An aspartate juts from a strand on the surface of deoxyuridine 5'-triphosphate nucleotidohydrolase from Leifsonia xyli subsp. xyli, offering a partner both a negative charge and a stretch of backbone for hydrogen bonding. This enzyme is our target, and the binder is a helical miniprotein of 71 residues. All the structures and binding outcomes here are computed, not measured at the bench.

The target sequence: MTDTVDIPIIAKRLPVYAHPGDAGADLCAAEAVTLEPGERHTVPTGVSIALPEGYAAFVVPRSGLAMKHGLTIVNAPGTVDAGYRGEIRVTVLNTDRSMPYDIAVGDRIAQLIVMPVTRAVFVPVDTLPDSHRGTAGFGSSGYTVTQAGEHA

The starting binder: QTEEERFADQLARQLGFPNGAEYEAYLDAHDAAFLARLGGPGNPAAVAALQARREDLDEDFENDWNQYRRQ

Computed backbone of the complex, before any changes:
């Protein structure tokens, strides 16, 4: 990964990429909260950014929190548009049926992925073009391209 | 004071705590309150949850420290 983009940011704790090659930088909770089973809460991060035009950022769960603790993000992926200047906030949900989930200040509760985005121009059609992936499960074009194990 | 301790102080200040020791005290008090709410050390699920979170926090710090010291 060699491409970078400068992102103006207001934050005391800068988001950090934990490992080389990680797609997202970690966001920390700026506020403590205990989530009862099934409860959700919008947690501030103290981070505000100014994305360049043509870019968006996405707030997504950290996989470990979802796998180990059942913590998820209600609005995942949370989209940060290029014009948004407000604080990035994360709406977390405790999916555990019995155990409260505890968030302390400084806990890493989400990750922020910055990427270029393309604006679509939708062109209406009556039929879709054929594809090489074989979308014909019900008798259409029937072209199935199977590449199992052939990726480099 | 070691370089690792200075780094921990720096991270704590970014979170609004005066130094690493104060942040650790905050975490200890926070954990104790959570555990007490769930019936104390006799609740194995609560103890296990706190242990898992502390392991995650330790791993996160280790990764940050290793990145910092490599530069």
């Amino acid at each position: 990964m060699t491409d970078t983009v400068d992102i103006p940011i207001i934050a005391k704790r800068l988001p950090v990429y934990a490992h080389p090659g990680d797609a997202g930088a970690d966001l920390c909770a700026a506020e403590a909260v205990t989530l009862e089973p099934g409860e959700r809460h919008t947690v501030p991060t103290g981070v505000s950014i100014a994305l360049p035009e043509g870019y968006a950022a996405f707030v997504v769960p950290r996989s470990g929190l979802a796998m180990k603790h059942g913590l998820t993000i209600v609005n995942a992926p949370g989209t940060v548009d290029a014009g948004y200047r407000g604080e990035i906030r994360v709406t977390v949900l405790n999916t555990d049926r019995s155990m409260p989930y505890d968030i302390a200040v400084g806990d890493r509760i989400a990750q922020l992925i910055v990427m270029p985005v393309t604006r679509a121009v939708f062109v209406p059609v009556d039929t879709l073009p054929d594809s090489h992936r074989g979308t014909a499960g019900f008798g259409s074009s029937g072209y199935t391209v199977t590449q199992a194990g052939e990726h480099a | 004071q070691t370089e690792e301790e200075r780094f921990a102080d720096q991270l704590a200040r970014q979170l609004g705590f005066p130094n690493g020791a104060e942040y650790e005290a905050y975490l200890d008090a926070h954990d104790a309150a959570f555990l007490a709410r769930l019936g104390g050390p006799g609740n194995p699920a609560a103890v296990a949850a706190l242990q898992a979170r502390r392991e995650d926090l330790d791993e996160d710090f280790e990764n940050d420290w290793n990145q910092y010291r490599r530069q």

That aspartate is the target's Asp102, and the binder meets it with His30 on helix 2 and Arg53 on helix 3. Helix 2 also lies against the target's Met99, Pro100, Ala104 and Val105, while acidic side chains on helix 3 pair with the target's Arg13, Arg62, Lys68 and Arg108. Each trial makes substitutions in the baseline, the best design so far.

The first trial combines Tyr23Phe and Asn63Arg, and one would expect this variant to bind far more weakly than the baseline. Phenylalanine lacks the hydroxyl that bonds to the backbone of target Val105, while arginine replaces a hydrogen-bond partner of target His19 and may bring positive charge near target Arg108. The variant has no reliable modelled position, so either explanation is an inference.

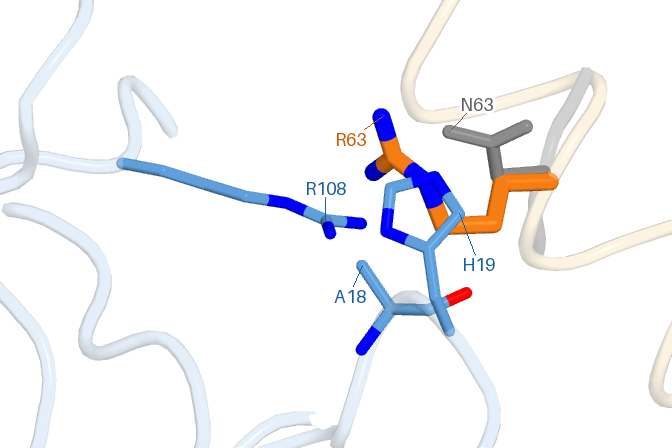
Asn63Arg, overlaid on the earlier pose, with the old side chain gray, the new one orange, and target Ala18, His19 and Arg108 blue. Dashes in these pictures mark polar contacts in a single prediction; a bond that most other predictions lack is treated as absent in the text.

The Tyr23Leu and Asp60Ser variant is also predicted to bind much worse. Again the hydroxyl goes, this time along with the carboxylate that forms salt bridges to target Arg62 and Arg108. No convincing complex emerges, and the two losses cannot be weighed separately.

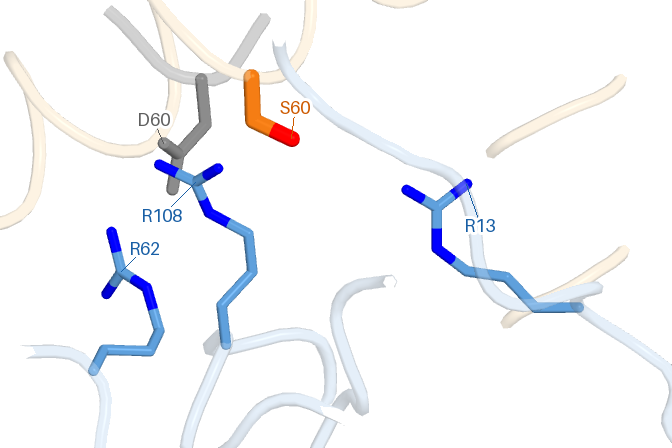
Asp60Ser beside target Arg13, Arg62 and Arg108.

For Phe17Tyr with Arg53Lys, the prediction against the baseline is roughly a tie. Lysine keeps arginine's salt bridges to target Asp102 and Asp107 and its hydrogen bond to the Asp102 backbone, suggesting that either positive side chain can serve. In the binder's loop, Tyr17 only grazes target Val105, where phenylalanine rests against it. Neither substitution is kept.

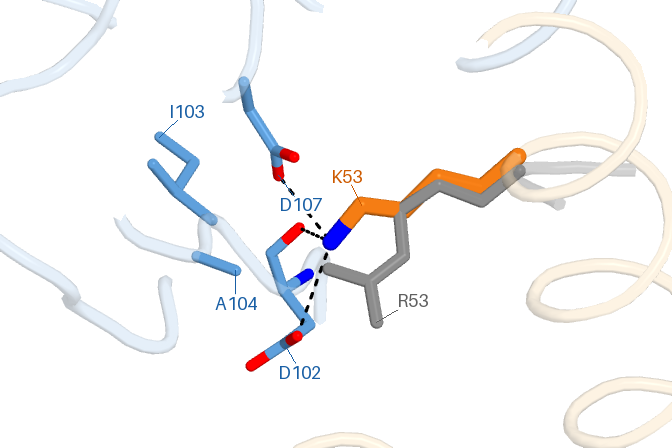
Arg53Lys with target Asp102, Ile103, Ala104 and Asp107.

With Tyr26Lys alone, one would expect far weaker binding. The tyrosine, on helix 2, lies against target Ala104 and Val105 and hydrogen-bonds to the Val105 backbone, whereas lysine finds no lasting contact. A flexible, charged chain seems a poor replacement for a ring on this small nonpolar patch.

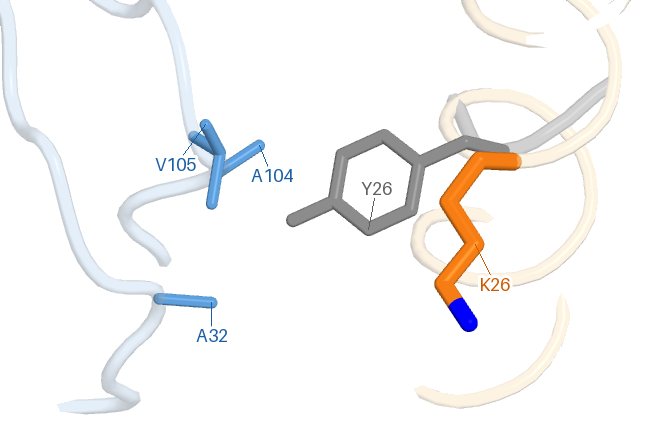
Tyr26Lys near target Ala32, Ala104 and Val105.

The Ala45Arg and Arg53Lys variant is predicted to bind better. On helix 3, Ala45 hardly reaches target Met99, but arginine lies along it, hydrogen-bonds to target Ser98 and forms a salt bridge with target Asp96. Lys53 retains its polar contacts and now leans on target Tyr101. The extra reach at 45 is a plausible contributor, though it is not tested alone. Both substitutions enter the baseline.

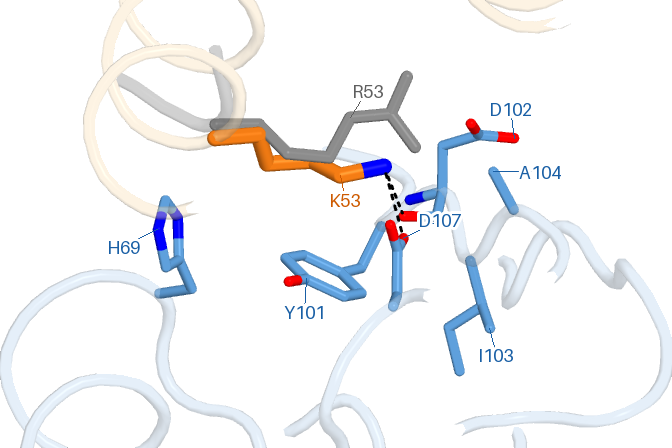
Arg53Lys among target His69, Tyr101, Asp102 and Asp107.

Set against this new baseline, Tyr26Met with Leu38Met comes out worse in the prediction. Met38 covers target Met99 and Pro100 much as leucine does. Met26 still touches target Ala104 but gives up the packing and hydrogen bond at Val105, which makes it the likelier cause. The binder's Phe34 also loses contact with target Thr34 and Asp102.

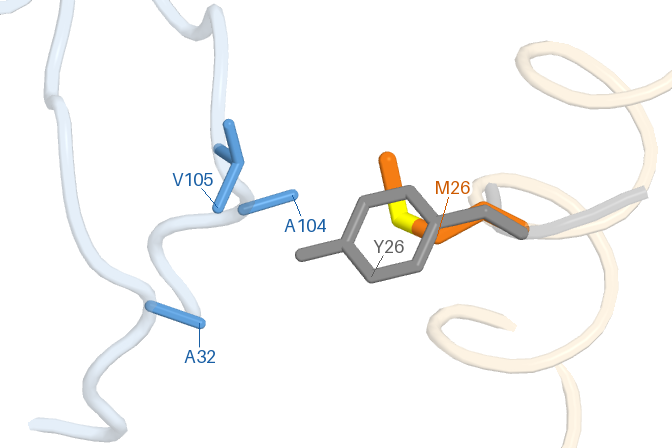
Tyr26Met beside target Ala32, Ala104 and Val105.

One would expect Asn19Ser with Leu38Gln to bind about as tightly as the baseline. Loop position 19 has no steady hold on the target with either residue. Gln38 stays against target Pro100 but leaves Met99, and the binder's Arg37 trades its salt bridge to target Glu36 for a hydrogen bond to target Thr34. This end of helix 2 appears adaptable, and the baseline stands.

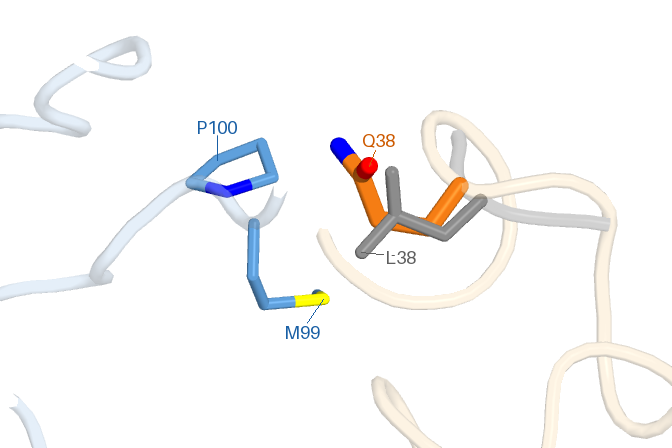
Leu38Gln next to target Met99 and Pro100.

The Leu15Met and Tyr23Phe variant binds worse, according to the prediction. On helix 1, Met15 keeps leucine's contact with target Gly106 but loses Arg13. Phe23 cannot hydrogen-bond to the backbone of target Val105 and only brushes that residue. Every replacement of Tyr23 so far accompanies a setback, which points to its hydroxyl, although each comes with a second substitution.

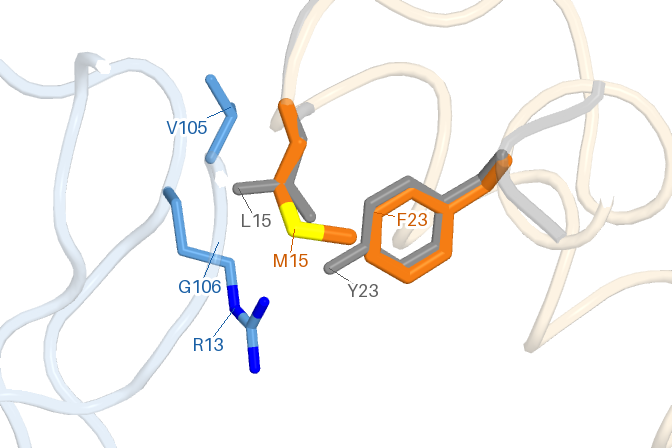
Leu15Met and Tyr23Phe with target Arg13, Val105 and Gly106.

For Ala49Tyr with Asp60Glu, the computed comparison favors the variant. Ala49 scarcely meets target His69 and Met99, while tyrosine settles against those residues, Tyr101 and Asp102, and hydrogen-bonds to the Asp102 backbone. Glu60 preserves the salt bridges to target Arg62 and Arg108 without aspartate's close approach to the like-charged target Asp26. Filling a gap and easing repulsion could each help, and both substitutions are carried forward.

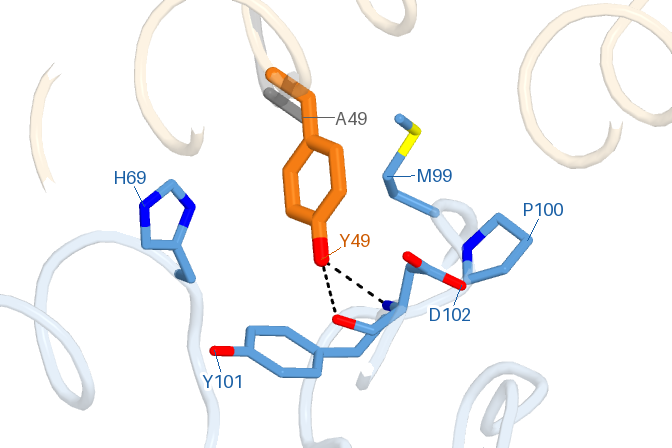
Ala49Tyr among target His69, Met99, Pro100, Tyr101 and Asp102.

Gln14Phe with Tyr26Pro would be expected to bind far more weakly than the baseline. Gln14 normally rests on target Lys12 and Arg13. Proline removes the ring and hydroxyl that engage target Val105, and it may also distort helix 2, since it has no backbone NH to donate. The variant cannot be placed with confidence, so its contacts are unknown.

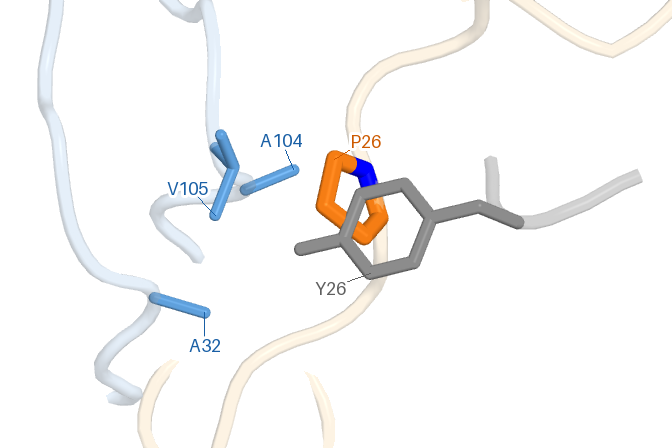
Tyr26Pro, overlaid on the earlier pose, near target Ala32, Ala104 and Val105.

The Gln10Met variant is predicted to bind about as well as the baseline. Neither side chain at this helix 1 position makes a sustained contact with the target, so there is presumably little to gain or lose. Glutamine stays.

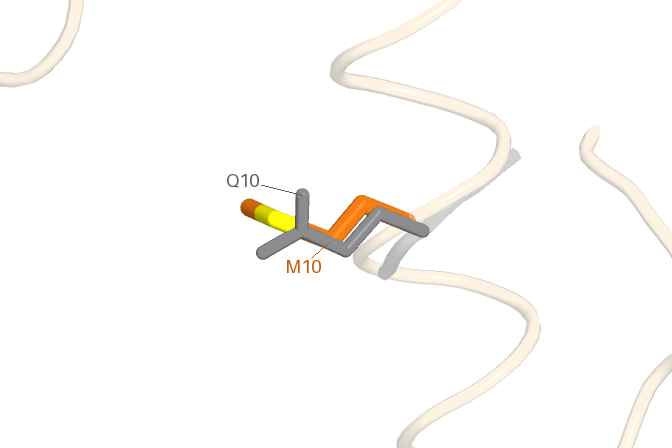
Gln10Met, with no target residue close enough to show.

Leu15Phe with Phe17Tyr, compared with the baseline, is a predicted draw. Phe15 keeps the contacts with target Arg13 and Gly106 and adds Cys28, and the binder's Gln14 gains a hydrogen bond to Arg13. Tyr17 again makes only glancing contact with target Val105. These changes may offset each other or simply matter little, and neither substitution is adopted.

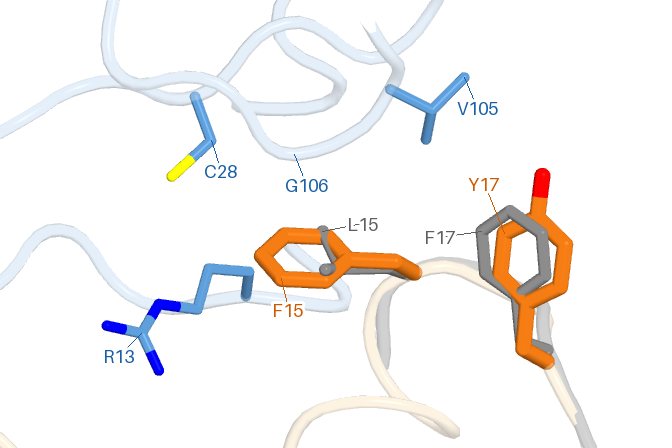
Leu15Phe and Phe17Tyr beside target Arg13, Cys28, Val105 and Gly106.

One would expect His30Arg to bind more tightly than the baseline. Histidine, usually neutral, hydrogen-bonds to target Asp102. Arginine turns that into a salt bridge while still resting on target Ala104, and the binder's Asp31 no longer sits close to the like charge of Asp102. This substitution comes alone and so earns the credit, probably through better charge pairing. It joins the baseline.

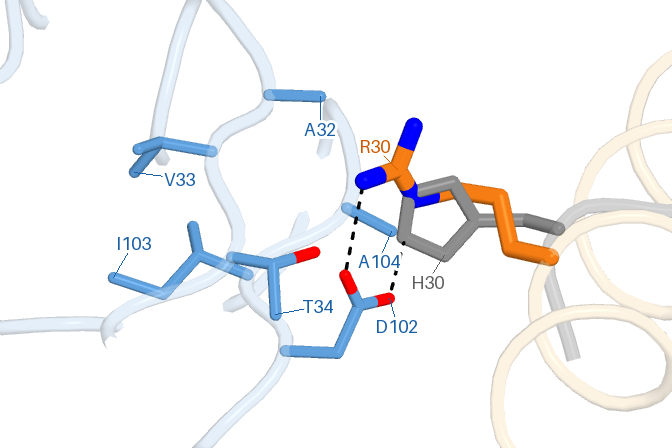
His30Arg with target Thr34, Asp102, Ile103 and Ala104.

The Arg37Thr and Glu60Tyr variant is predicted to bind far worse. Threonine loses the salt bridge to target Glu36. Tyr60 touches target Val16, Ala18, Asp26 and Arg108, but has no charge to pair with Arg62 or Arg108, and the bridge from binder Asp56 to target Lys68 also disappears. The added packing apparently cannot make up for the lost charge pairs.

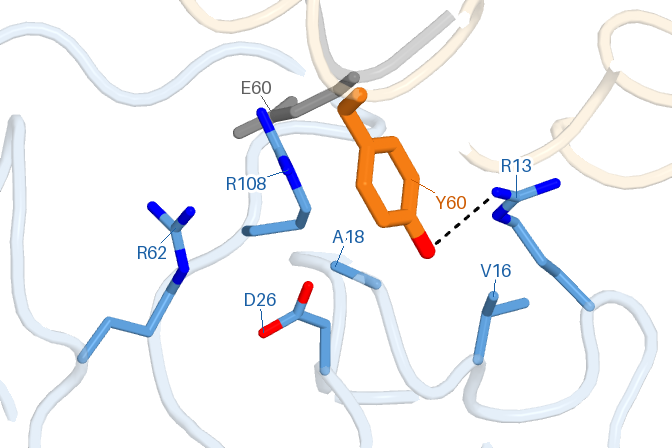
Glu60Tyr among target Val16, Ala18, Asp26, Arg62 and Arg108.

For Arg30Ile, the computed result falls below the baseline. Isoleucine still touches target Asp102, but the salt bridge and the contact with Ala104 are gone. Since arginine also outdoes histidine here, a long, positively charged side chain seems to suit this position best.

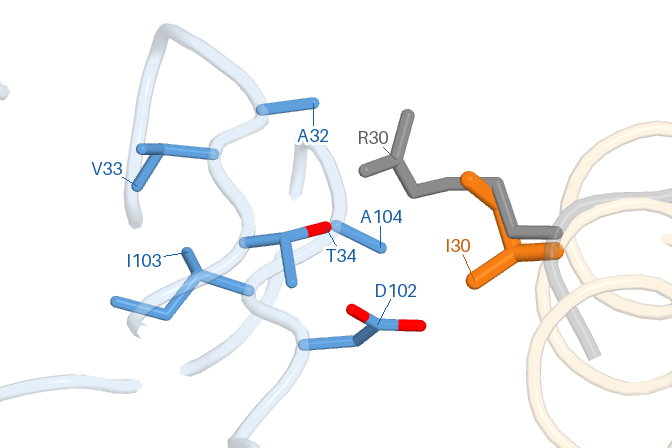
Arg30Ile beside target Thr34, Asp102, Ile103 and Ala104.

With Glu60Asp and Asn63Phe, one would expect much weaker binding. Asp60 makes a backbone hydrogen bond with target His19 in place of the bridges to Arg62 and Arg108. Phe63 leaves His19 for target Val16, and binder Asp64 loses target Arg13. Aspartate at 60 forms those bridges in the starting design, so its shorter length is unlikely to be the whole story. The bulky phenylalanine may be shifting the helix.

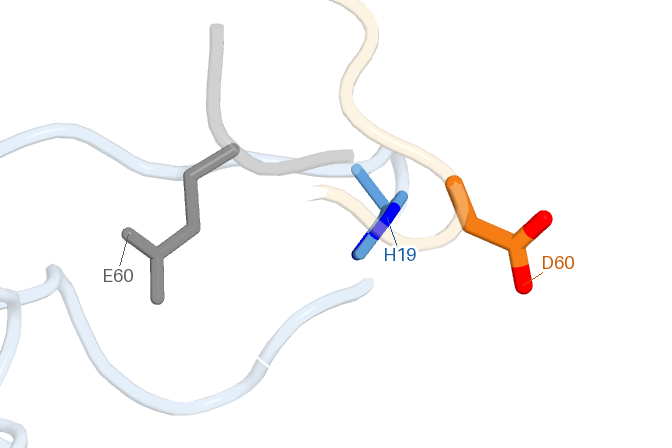
Glu60Asp near target His19, with the old binder overlaid on the new pose.

The Leu15His and Asp56Ala variant is modelled as binding about equally well. His15 retains target Arg13 and Gly106 as neighbors, adds Cys28 and hydrogen-bonds to Arg13, while Ala56 gives up the salt bridge to target Lys68. Either that bridge contributes little or the gains cover it, including a new salt bridge from binder Lys53 to target Asp102. The baseline is unchanged.

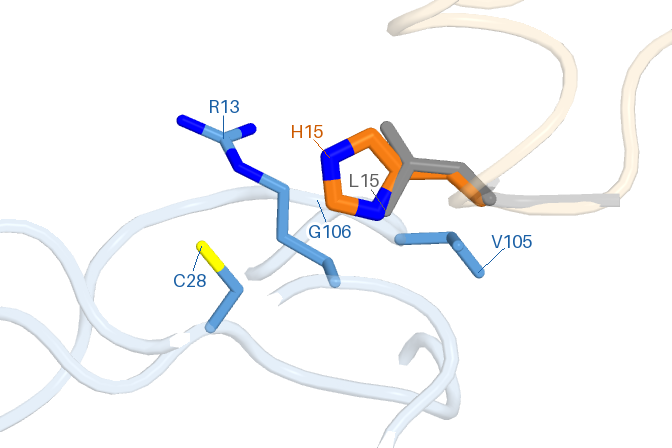
Leu15His with target Arg13, Cys28, Val105 and Gly106.

Arg37Met with Arg45Met lands far behind the baseline in predicted binding. Methionine is long, but it cannot reproduce Arg37's salt bridge to target Glu36 and is a poor substitute in Arg45's hydrogen bond to target Ser98. Losing these polar tips together may be the problem, though there is no trustworthy structure to confirm it.

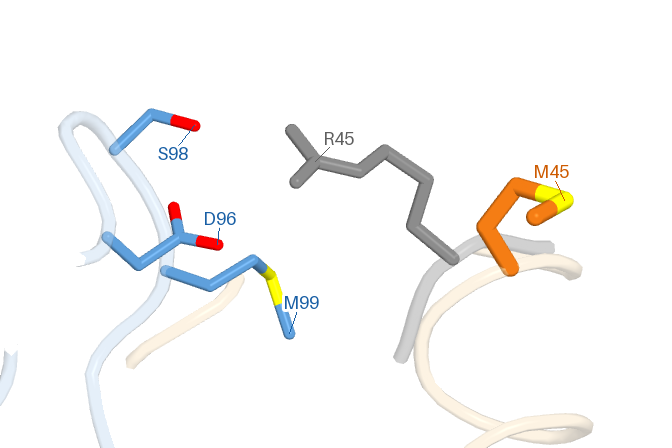
Arg45Met, overlaid on the earlier pose, near target Asp96, Ser98 and Met99.

One would expect Leu11Val with Phe34Trp to bind about as tightly as the baseline. Val11 rests on target Arg13, which leucine only skims. Trp34 covers target Met99, Pro100 and Asp102 as phenylalanine does, and adds a hydrogen bond to the Pro100 backbone. The contacts do not explain why these additions bring no clear benefit, and neither substitution is kept.

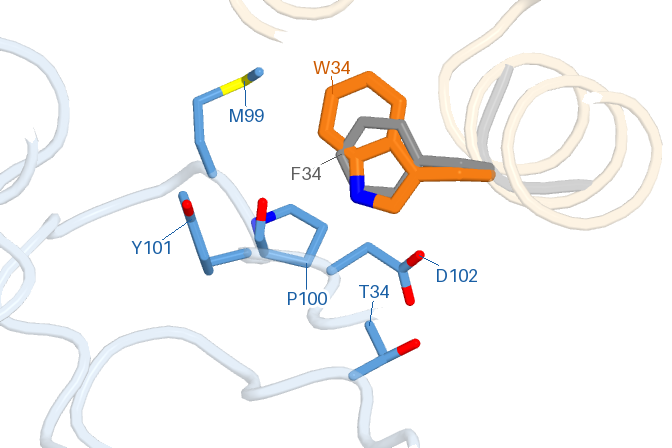
Phe34Trp beside target Thr34, Met99, Pro100, Tyr101 and Asp102.

The best design overall carries His30Arg, Ala45Arg, Ala49Tyr, Arg53Lys and Asp60Glu. It is predicted to bind far better than the starting binder, and its interface is modelled with confidence.

The final sequence: QTEEERFADQLARQLGFPNGAEYEAYLDARDAAFLARLGGPGNPRAVAYLQAKREDLDEEFENDWNQYRRQ

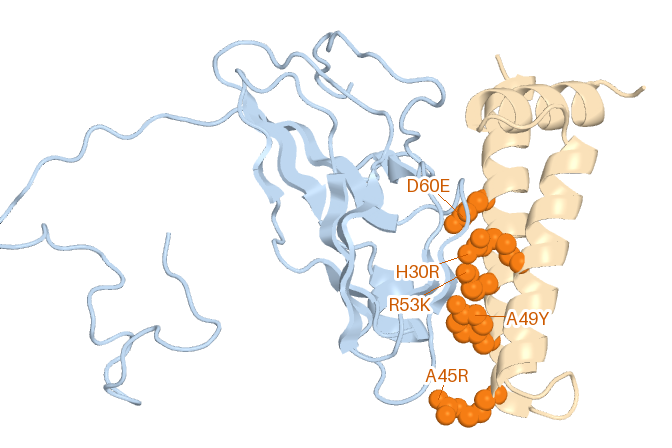
The final complex, with the target pale blue, the binder pale orange and the side chains that differ from the start as orange spheres.

The predictions favor a binder that surrounds the target's Asp102 with positive charge and backbone hydrogen bonds. That means arginine at binder position 30, in preference to histidine or isoleucine, and lysine or arginine at 53. Nearby, Arg45 and Tyr49 reach target surface around Met99 that alanines leave mostly uncovered, though each arrives as half of a pair. An aromatic ring at 34 suits the patch around target Pro100, and tyrosines at 23 and 26 hold the backbone of target Val105, with the firmest evidence for Tyr26.

Facing target Arg62 and Arg108, the predictions favor an acid at binder position 60, glutamate in the best design, with Asn63 left to pair with target His19. Binder positions 10, 11, 15, 17, 19, 38 and 56 each tolerate at least one alternative. The changes to avoid are replacing Tyr23 or Tyr26, removing the charge at 30 or 60, putting a bulky residue at 63, and stripping the arginines from 37 and 45, bearing in mind that most of these warnings rest on paired substitutions.